# Antibody design against an AraC-like DNA-binding protein

A lone tryptophan stood out in the largely helical site on this target, an AraC-like DNA-binding protein from Actinomycetes. Around it lay a tyrosine, several leucines and a run of acidic side chains.

Target sequence: MSTGSTSRPGALAERFVKVVGKPPLTYLKDWRMTLAADLLTESTSTVTAVAHQVGYADAFGFSTAFKRFHGVNPTECRTDCRT

Starting antibody Fv: VH: EVQLVESGGGLVQPGGSLRLSCAASGFAFRFRPMNWVRQAPGKGLEWVGEITKKAYSYTTHYAESVKGRFTISRDDSKNSLYLQMNSLKTEDTAVYYCARKLPPVGPLASLLPKQAPWGQGTTVTVSS VL: DIVMTQTPLSLSVTPGQPASISCKSSQSLLHILGATSLNWVLQKPGQSPQRLIYEVSYRFSGVPDRFSGSGSGTDFTLKISRVEAEDVGVYYCMQSLSPWTFGQGTKLEIK

Folding the sequences together gives this model.
């Protein structure tokens, strides 16, 4: 985060959206889901391990969010997202 | 293993058109913004443009030198990236590479998969 | 556009000796999520570019640990602790914070 964004939450969020084009939480979710897809397709990490690596408490919550965001579950992504 | 393979290069006259392809495998292509980069003979690397992903409505951005003449598109069902080049000029002569964009990771950089090759390139020659 | 300036543009090194390449950006490469979007790329003679370093200091797979990157803000350095014959080529710094821009390149040769 830039040093100019530390004065208060509203100002930080406004600067973030101006630069990034999305609210901070939406951008973070996109980042986590993209990293997760990379880990699933480019490594042998388990779904549970990937869930924890991207900040989810368990594989179930992660899998639900992943499917909502990407349209496929993590297991399907491991094979289908590579093709 | 991550692979990118460019094709479609060739010899074309000024004012002509050519379509380059980039076939991707080994990574989640549909979730990754992609870039075209070129290198003129004896010169350094020059960014040509990018296409984002479905989540960002496939928006495109171009270097000023190619804007209005080049169009980037992708077909996620075929894991393929395209560069349509129209109104070609001699200064467009180059080897053209595709490359994927990596996300900013900051403190999580150690978790990033560590393979992100460039393609082998395809040569475009624009000459009378 | 963010301008990337490399020094030196050419470097001739005795095998086994260290090498150092500087890269300066016209503005900070710090991303809003705390990442610094500075990369190093090597192009060996007759080959396509290959990625060496991501986000200042993280080596890609297969890159020897004799390559190290450092820096912050606008000033960055690539170091090779012991240059080997395989290290010959042109090294580019590249920023990925905005539309990609590259340094001019540094040609590394063995003398």
């Amino acid at each position: 985060m830039s040093t100019g964004s530390t004065s208060r939450p509203g100002a930080l969020a406004e600067r973030f959206v101006k630069v990034v084009g999305k609210p901070p939480l939406t951008y973070l979710k996109d980042w986590r889901m993209t990293l997760a897809a990379d880990l699933l397709t480019e490594s042998t990490s388990t779904v549970t391990a990937v869930a924890h690596q991207v900040g989810y408490a368990d594989a179930f919550g992660f899998s639900t969010a992943f499917k909502r965001f990407h349209g496929v579950n993590p297991t399907e992504c491991r094979t289908d997202c590579r093709t | 293993e991550v692979q990118l393979v460019e094709s479609g290069g060739g010899l074309v006259q000024p004012g002509g058109s050519l379509r380059l392809s980039c076939a991707a495998s080994g990574f989640a292509f549909r979730f990754r913004p992609m870039n075209w980069v070129r290198q003129a003979p004896g010169k350094g690397l020059e960014w040509v443009g990018e296409i984002t992903k479905k989540a960002y409505s496939y928006t495109t951005h171009y270097a000023e030198s190619v804007k209005g003449r080049f169009t980037i598109s992708r077909d996620d069902s075929k894991n393929s990236l395209y560069l349509q080049m129209n109104s070609l000029k001699t200064e467009d002569t180059a080897v053209y590479y595709c490359a994927r964009k990596l996300p900013p990771v900051g403190p999580l950089a150690s978790l990033l998969p560590k393979q992100a090759p460039w393609g082998q390139g395809t040569t475009v020659t624009v000459s009378s | 556009d963010i301008v990337m300036t490399q020094t030196p543009l050419s470097l001739s090194v005795t095998p086994g000796q260290p090498a150092s390449i500087s890269c300066k950006s016209s503005q900070s490469l710090l991303h809003i999520l705390g990442a610094t979007s500075l990369n190093w790329v090597l192009q060996k003679p007759g080959q396509s570019p290959q990625r060496l370093i991501y986000e200042v200091s993280y080596r890609f797979s297969g890159v020897p640990d004799r390559f190290s990157g450092s820096g912050s803000g606008t000033d960055f350095t690539l170091k090779i602790s012991r240059v080997e014959a395989e290290d010959v080529g042109v090294y580019y710094c590249m920023q990925s914070l905005s539309p990609w821009t590259f340094g001019q390149g540094t040609k590394l040769e063995i003398k």

All structures and outcomes here were computed from models of the interface, not measured. Antibody residues are labelled heavy or light and numbered sequentially along each chain; all other residues are the target's.

Mutant 1. Heavy Phe27→Met with heavy Phe29→Gly scored below the starting design. Both CDR-H1 rings had only grazed the target near Cys81, and the mutant could not be placed reliably. Such light contacts did not explain the loss, though the rings may have supported the loop.

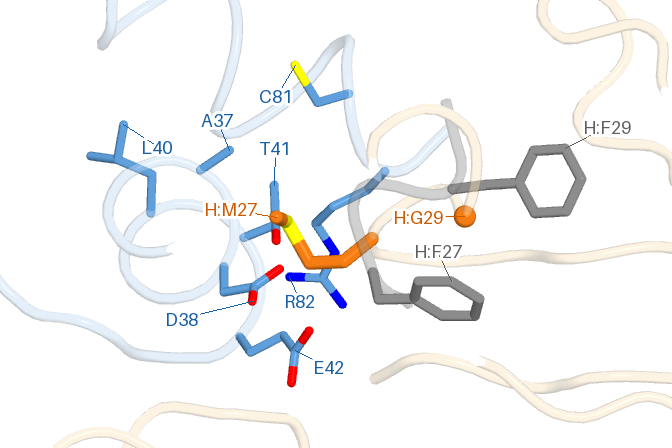
Heavy Phe27→Met and Phe29→Gly are laid onto the earlier pose near target Glu42 and Cys81, with old side chains gray, new ones orange and target residues blue. Each close-up shows one of several predicted models, with close polar atoms joined by dashes; the description keeps to bonds found in a majority of the models.

Mutant 2. With heavy Arg32→Gln and heavy Gln115→Ser, predicted affinity fell. Heavy Arg32 had formed a salt bridge with target Asp38, while heavy Gln115 had no stable contact. Neutral glutamine could not form that bridge, a possible cause, but no dependable pose emerged.

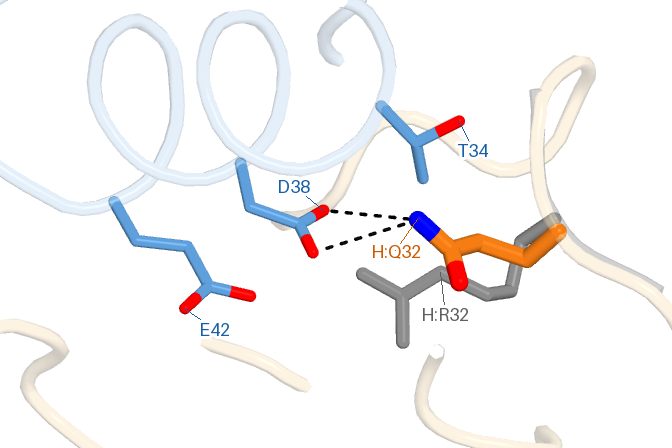
Heavy Arg32→Gln is shown with target Thr34, Asp38 and Glu42.

Mutant 3. Heavy Phe27→Asn and heavy Pro104→Thr were expected to reduce affinity. The phenylalanine had brushed target Glu42, Cys81 and Arg82, and the proline Tyr27 and Trp31. The mutant's placement was uncertain, and these marginal contacts offered no clear explanation.

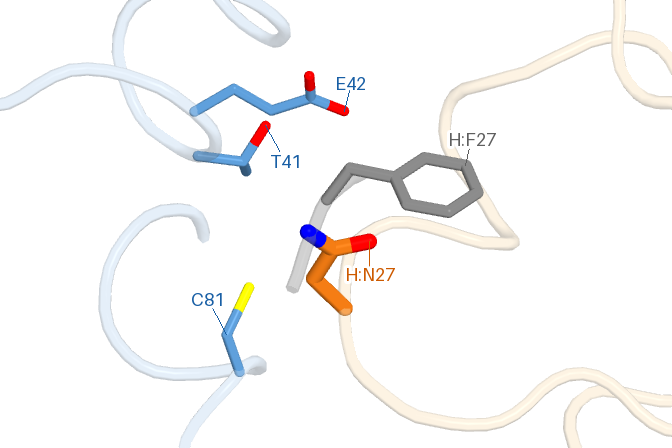
Heavy Phe27→Asn appears beside target Thr41, Glu42 and Cys81.

Mutant 4. Heavy Ala55→Leu, heavy Lys114→Gly, light Ile32→Val and light Ala35→Phe raised predicted affinity, and the mutant became the running best. Where neither alanine had held a contact, heavy Leu55 rested against target Asp30 and light Phe35 against Trp31. Light Val32 kept the contact with Phe16 and added Tyr27; heavy position 114 remained without a partner. The pose shifted too, moving heavy Leu111 from Gln53 to Leu39 and bringing heavy Leu108 to Gln53 and heavy Leu112 to Glu42. Better cover of the target's aromatic rings plausibly helped, but no single change could be credited.

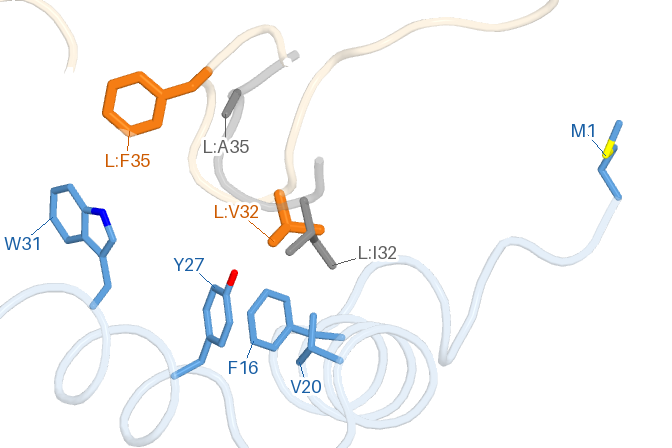
Light Ile32→Val and Ala35→Phe are shown with target Phe16, Tyr27 and Trp31.

Mutant 5. Heavy Ala28→Gly with heavy Tyr56→Asp scored below the new running best. The alanine had touched target Cys81; the tyrosine had lain against Lys22 and Asp30, hydrogen-bonding to the latter. No trustworthy pose resulted, but lost packing or repulsion between aspartates could have contributed.

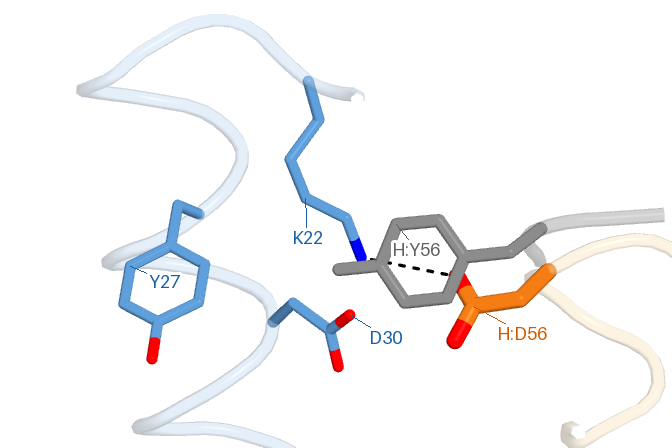
Heavy Tyr56→Asp is drawn with target Lys22, Tyr27 and Asp30.

Mutant 6. After heavy Gly26→Asp and light Leu33→Gln, predicted affinity fell sharply. The glycine's backbone had hydrogen-bonded to target Thr83, and the leucine had covered Tyr27 and Trp31. A polar amide probably suited those rings less well, although the binding geometry was unresolved and either change could have mattered.

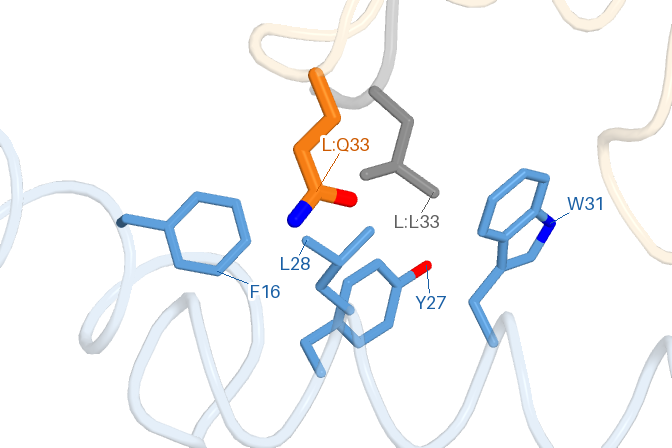
Light Leu33→Gln is overlaid on the earlier pose near target Tyr27 and Trp31.

Mutant 7. Heavy Phe29→Trp and heavy Leu55→Asn were expected to reduce affinity. The phenylalanine had scarcely reached target Cys81 and Thr83, whereas the leucine had packed against Asp30. Without a reliable pose, crowding by tryptophan and loss of leucine packing both remained possibilities.

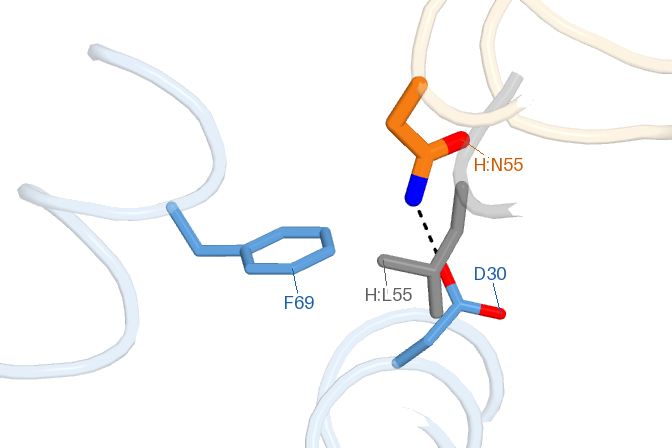
Heavy Leu55→Asn appears with target Asp30 and Phe69.

Mutant 8. Heavy Gly26→Glu with light Phe35→His scored far below the running best. These positions had supplied the backbone bond to target Thr83 and a ring against Trp31, and the mutant had no convincing placement. As in mutant 6, an acid at heavy position 26 came with a more polar residue beside Trp31, so their effects were inseparable.

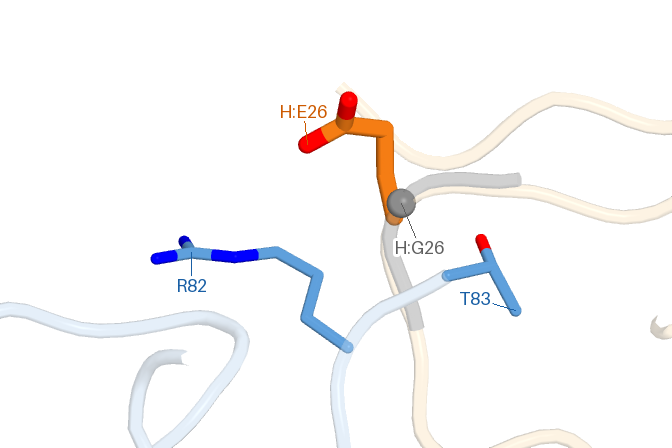
Heavy Gly26→Glu is laid onto the earlier pose beside target Arg82 and Thr83.

Mutant 9. Heavy Lys53→Asn and heavy Leu111→Tyr lowered predicted affinity. The lysine had made a salt bridge to target Asp30 and a hydrogen bond to Thr34, while the leucine had met Leu39. The new geometry was uncertain, but asparagine lacked lysine's charge and reach, and tyrosine may have been too bulky.

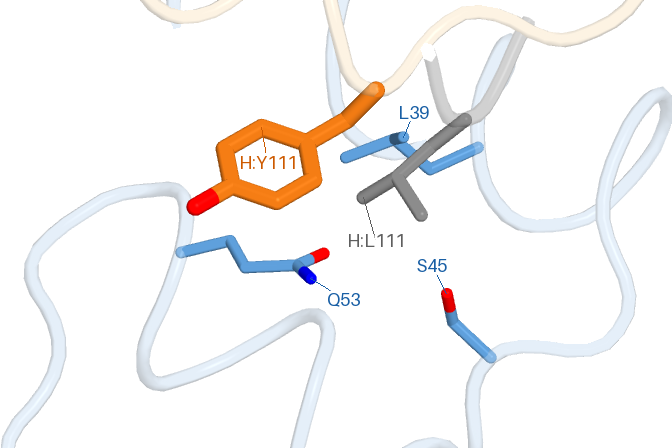
Heavy Leu111→Tyr is overlaid on the earlier pose near target Leu39, Ser45 and Gln53.

Mutant 10. Heavy Phe27→Leu, heavy Arg30→Lys, heavy Tyr56→Lys and light Val32→Ile were expected to reduce affinity greatly. The first two positions had only skimmed the target, but heavy Tyr56 had engaged Lys22 and Asp30, and light Val32 Phe16 and Tyr27. Trading a ring for a positive charge near Lys22 may have hurt, though four changes and an unsettled pose left the cause open.

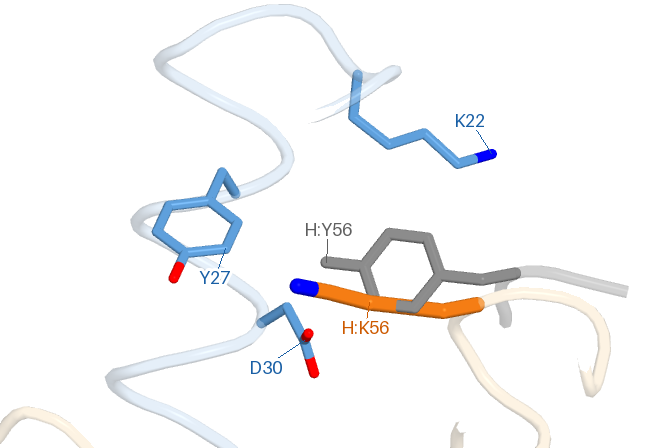
Heavy Tyr56→Lys is laid onto the earlier pose with target Lys22, Tyr27 and Asp30.

Mutant 11. With heavy Arg32→His and light Ser98→Gly, predicted affinity rose, and both changes were carried forward. The arginine had by then bridged target Asp38 and Glu42; histidine instead hydrogen-bonded to Asp38 and packed against Thr34. Heavy Arg100 gained a salt bridge to Asp38, and heavy Pro103 reached Thr34 and Leu35. The compact ring may have let its neighbours settle against the helix while Asp38 stayed paired. Light position 98 had no lasting contact before or after, though an indirect effect was possible.

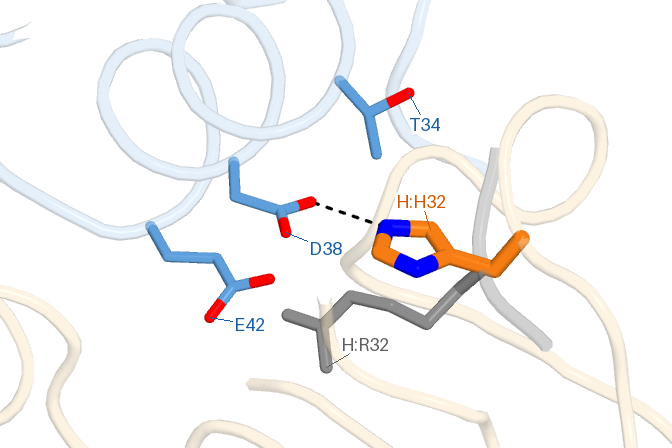
Heavy Arg32→His is shown with target Thr34, Asp38 and Glu42.

Mutant 12. Heavy Phe27→Asp with light Phe35→Ile scored far below the updated running best. In that design, heavy Phe27 had leaned on target Glu42 and shared a backbone hydrogen bond with Thr83, while light Phe35 had no persistent contact. Repulsion from Glu42 was plausible, but the mutant gave no reliable pose to check.

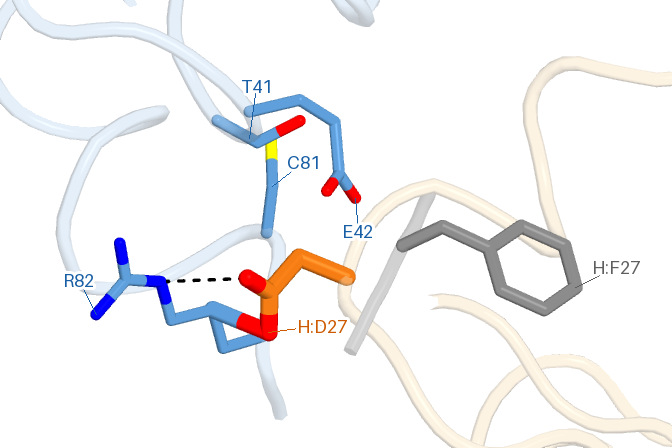
Heavy Phe27→Asp appears with target Thr41, Glu42, Cys81 and Arg82.

Mutant 13. Heavy Gly26→Ser, heavy Tyr56→Asn, heavy Leu108→Asn and light Leu30→Gln lowered predicted affinity. Serine preserved the backbone bond to target Thr83, and light position 30 stayed uninvolved. Heavy Asn56 hydrogen-bonded to Lys22 but gave up the tyrosine's bond and packing with Asp30. Heavy Asn108 touched Leu39 instead of Leu35 and Gln53. The two small amides probably buried less surface than the residues they replaced.

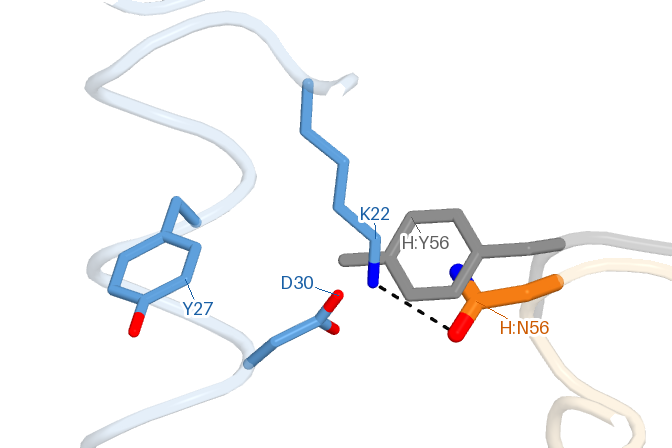
Heavy Tyr56→Asn is drawn with target Lys22, Tyr27 and Asp30.

Mutant 14. Heavy Ala28→Ile and heavy Phe31→Ile were expected to reduce affinity. Heavy Ile28 kept target Cys81 and added Ala37 and Thr41. Heavy Ile31 kept His70 and gained Thr34, but lost Ala37 and Cys81. The flat ring may have fitted this patch better than a branched side chain, although neither change was tested alone.

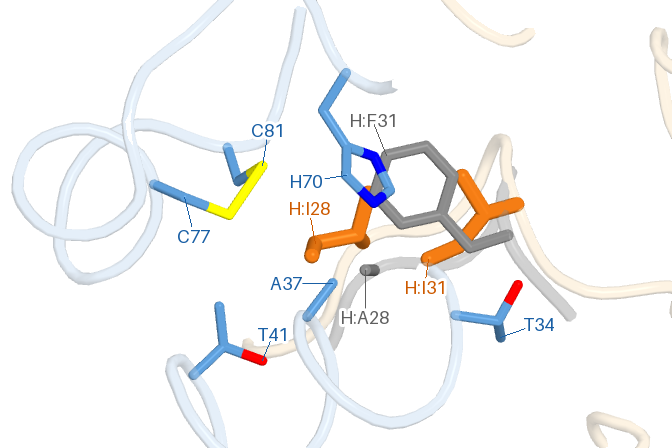
Heavy Phe31→Ile and Ala28→Ile are shown with target Thr34, Ala37, Thr41, His70 and Cys81.

Mutant 15. Heavy Ala28→Trp with heavy Pro103→Tyr scored above the running best, and both were kept. Where alanine had touched only target Cys81, tryptophan spread over Val72, Cys77, Asp80 and Cys81 and hydrogen-bonded to the Cys77 backbone. Tyrosine retained proline's packing against Trp31, Thr34 and Leu35 and added a hydrogen bond to Asp38. Heavy Arg30 and Gly114 gained bonds to the His70 backbone and Glu42 respectively, while heavy Phe31 lost Cys81. Both new rings combined broad packing with a hydrogen-bond donor, which probably explained their joint benefit.

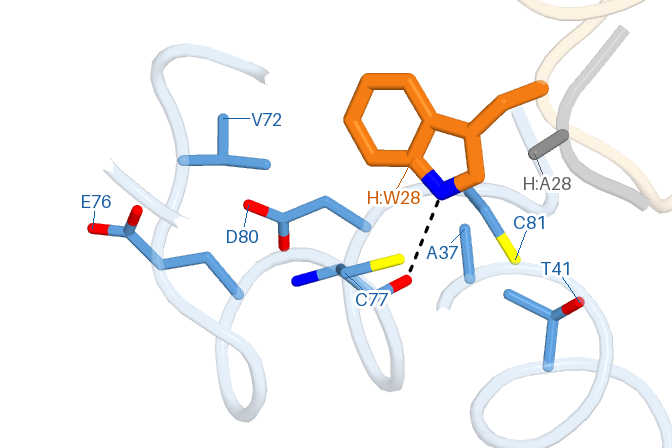
Heavy Ala28→Trp appears with target Val72, Cys77, Asp80 and Cys81.

Mutant 15 was the best design overall, combining the changes of mutants 4, 11 and 15. It scored far above the start, with moderate confidence in its predicted interface.

Final design: VH: EVQLVESGGGLVQPGGSLRLSCAASGFWFRFHPMNWVRQAPGKGLEWVGEITKKLYSYTTHYAESVKGRFTISRDDSKNSLYLQMNSLKTEDTAVYYCARKLYPVGPLASLLPGQAPWGQGTTVTVSS VL: DIVMTQTPLSLSVTPGQPASISCKSSQSLLHVLGFTSLNWVLQKPGQSPQRLIYEVSYRFSGVPDRFSGSGSGTDFTLKISRVEAEDVGVYYCMQSLGPWTFGQGTKLEIK

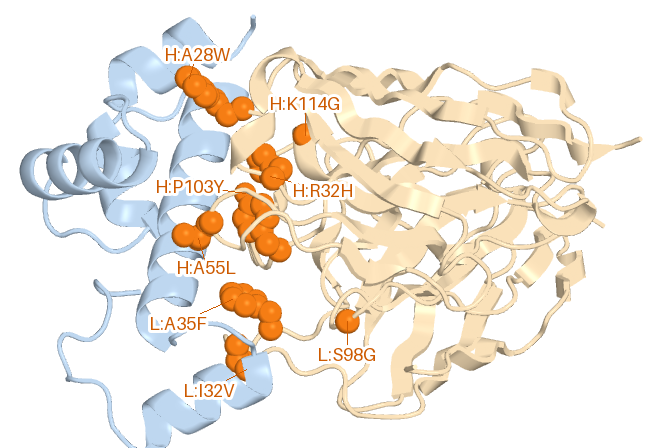
The whole final complex is shown with the target pale blue, the antibody pale orange and side chains differing from the start as orange spheres.

The predictions favored hydrophobic cover for target Tyr27, Trp31, Leu35 and Leu39, supplied by light Leu33 and Phe35 and by heavy Tyr103, Pro104, Val105, Leu108, Leu111 and Leu112. They also favored charged or hydrogen-bonding partners for the target's acids: heavy Lys53 and Tyr56 at Asp30, with heavy Leu55 packed alongside; heavy His32 and Tyr103 at Asp38; and heavy Arg100 across Asp38 and Glu42. Toward the target's C-terminus, aromatic side chains fared best, with heavy Phe31 against His70 and heavy Trp28 over Cys77 and Cys81.

Mutants scored lower when they put acids at heavy positions 26, 27 or 56, replaced heavy Phe27 or Tyr56, or made the contacting leucines or light Phe35 more polar. Because every mutant carried several changes, these predicted preferences applied most firmly to the combinations tried.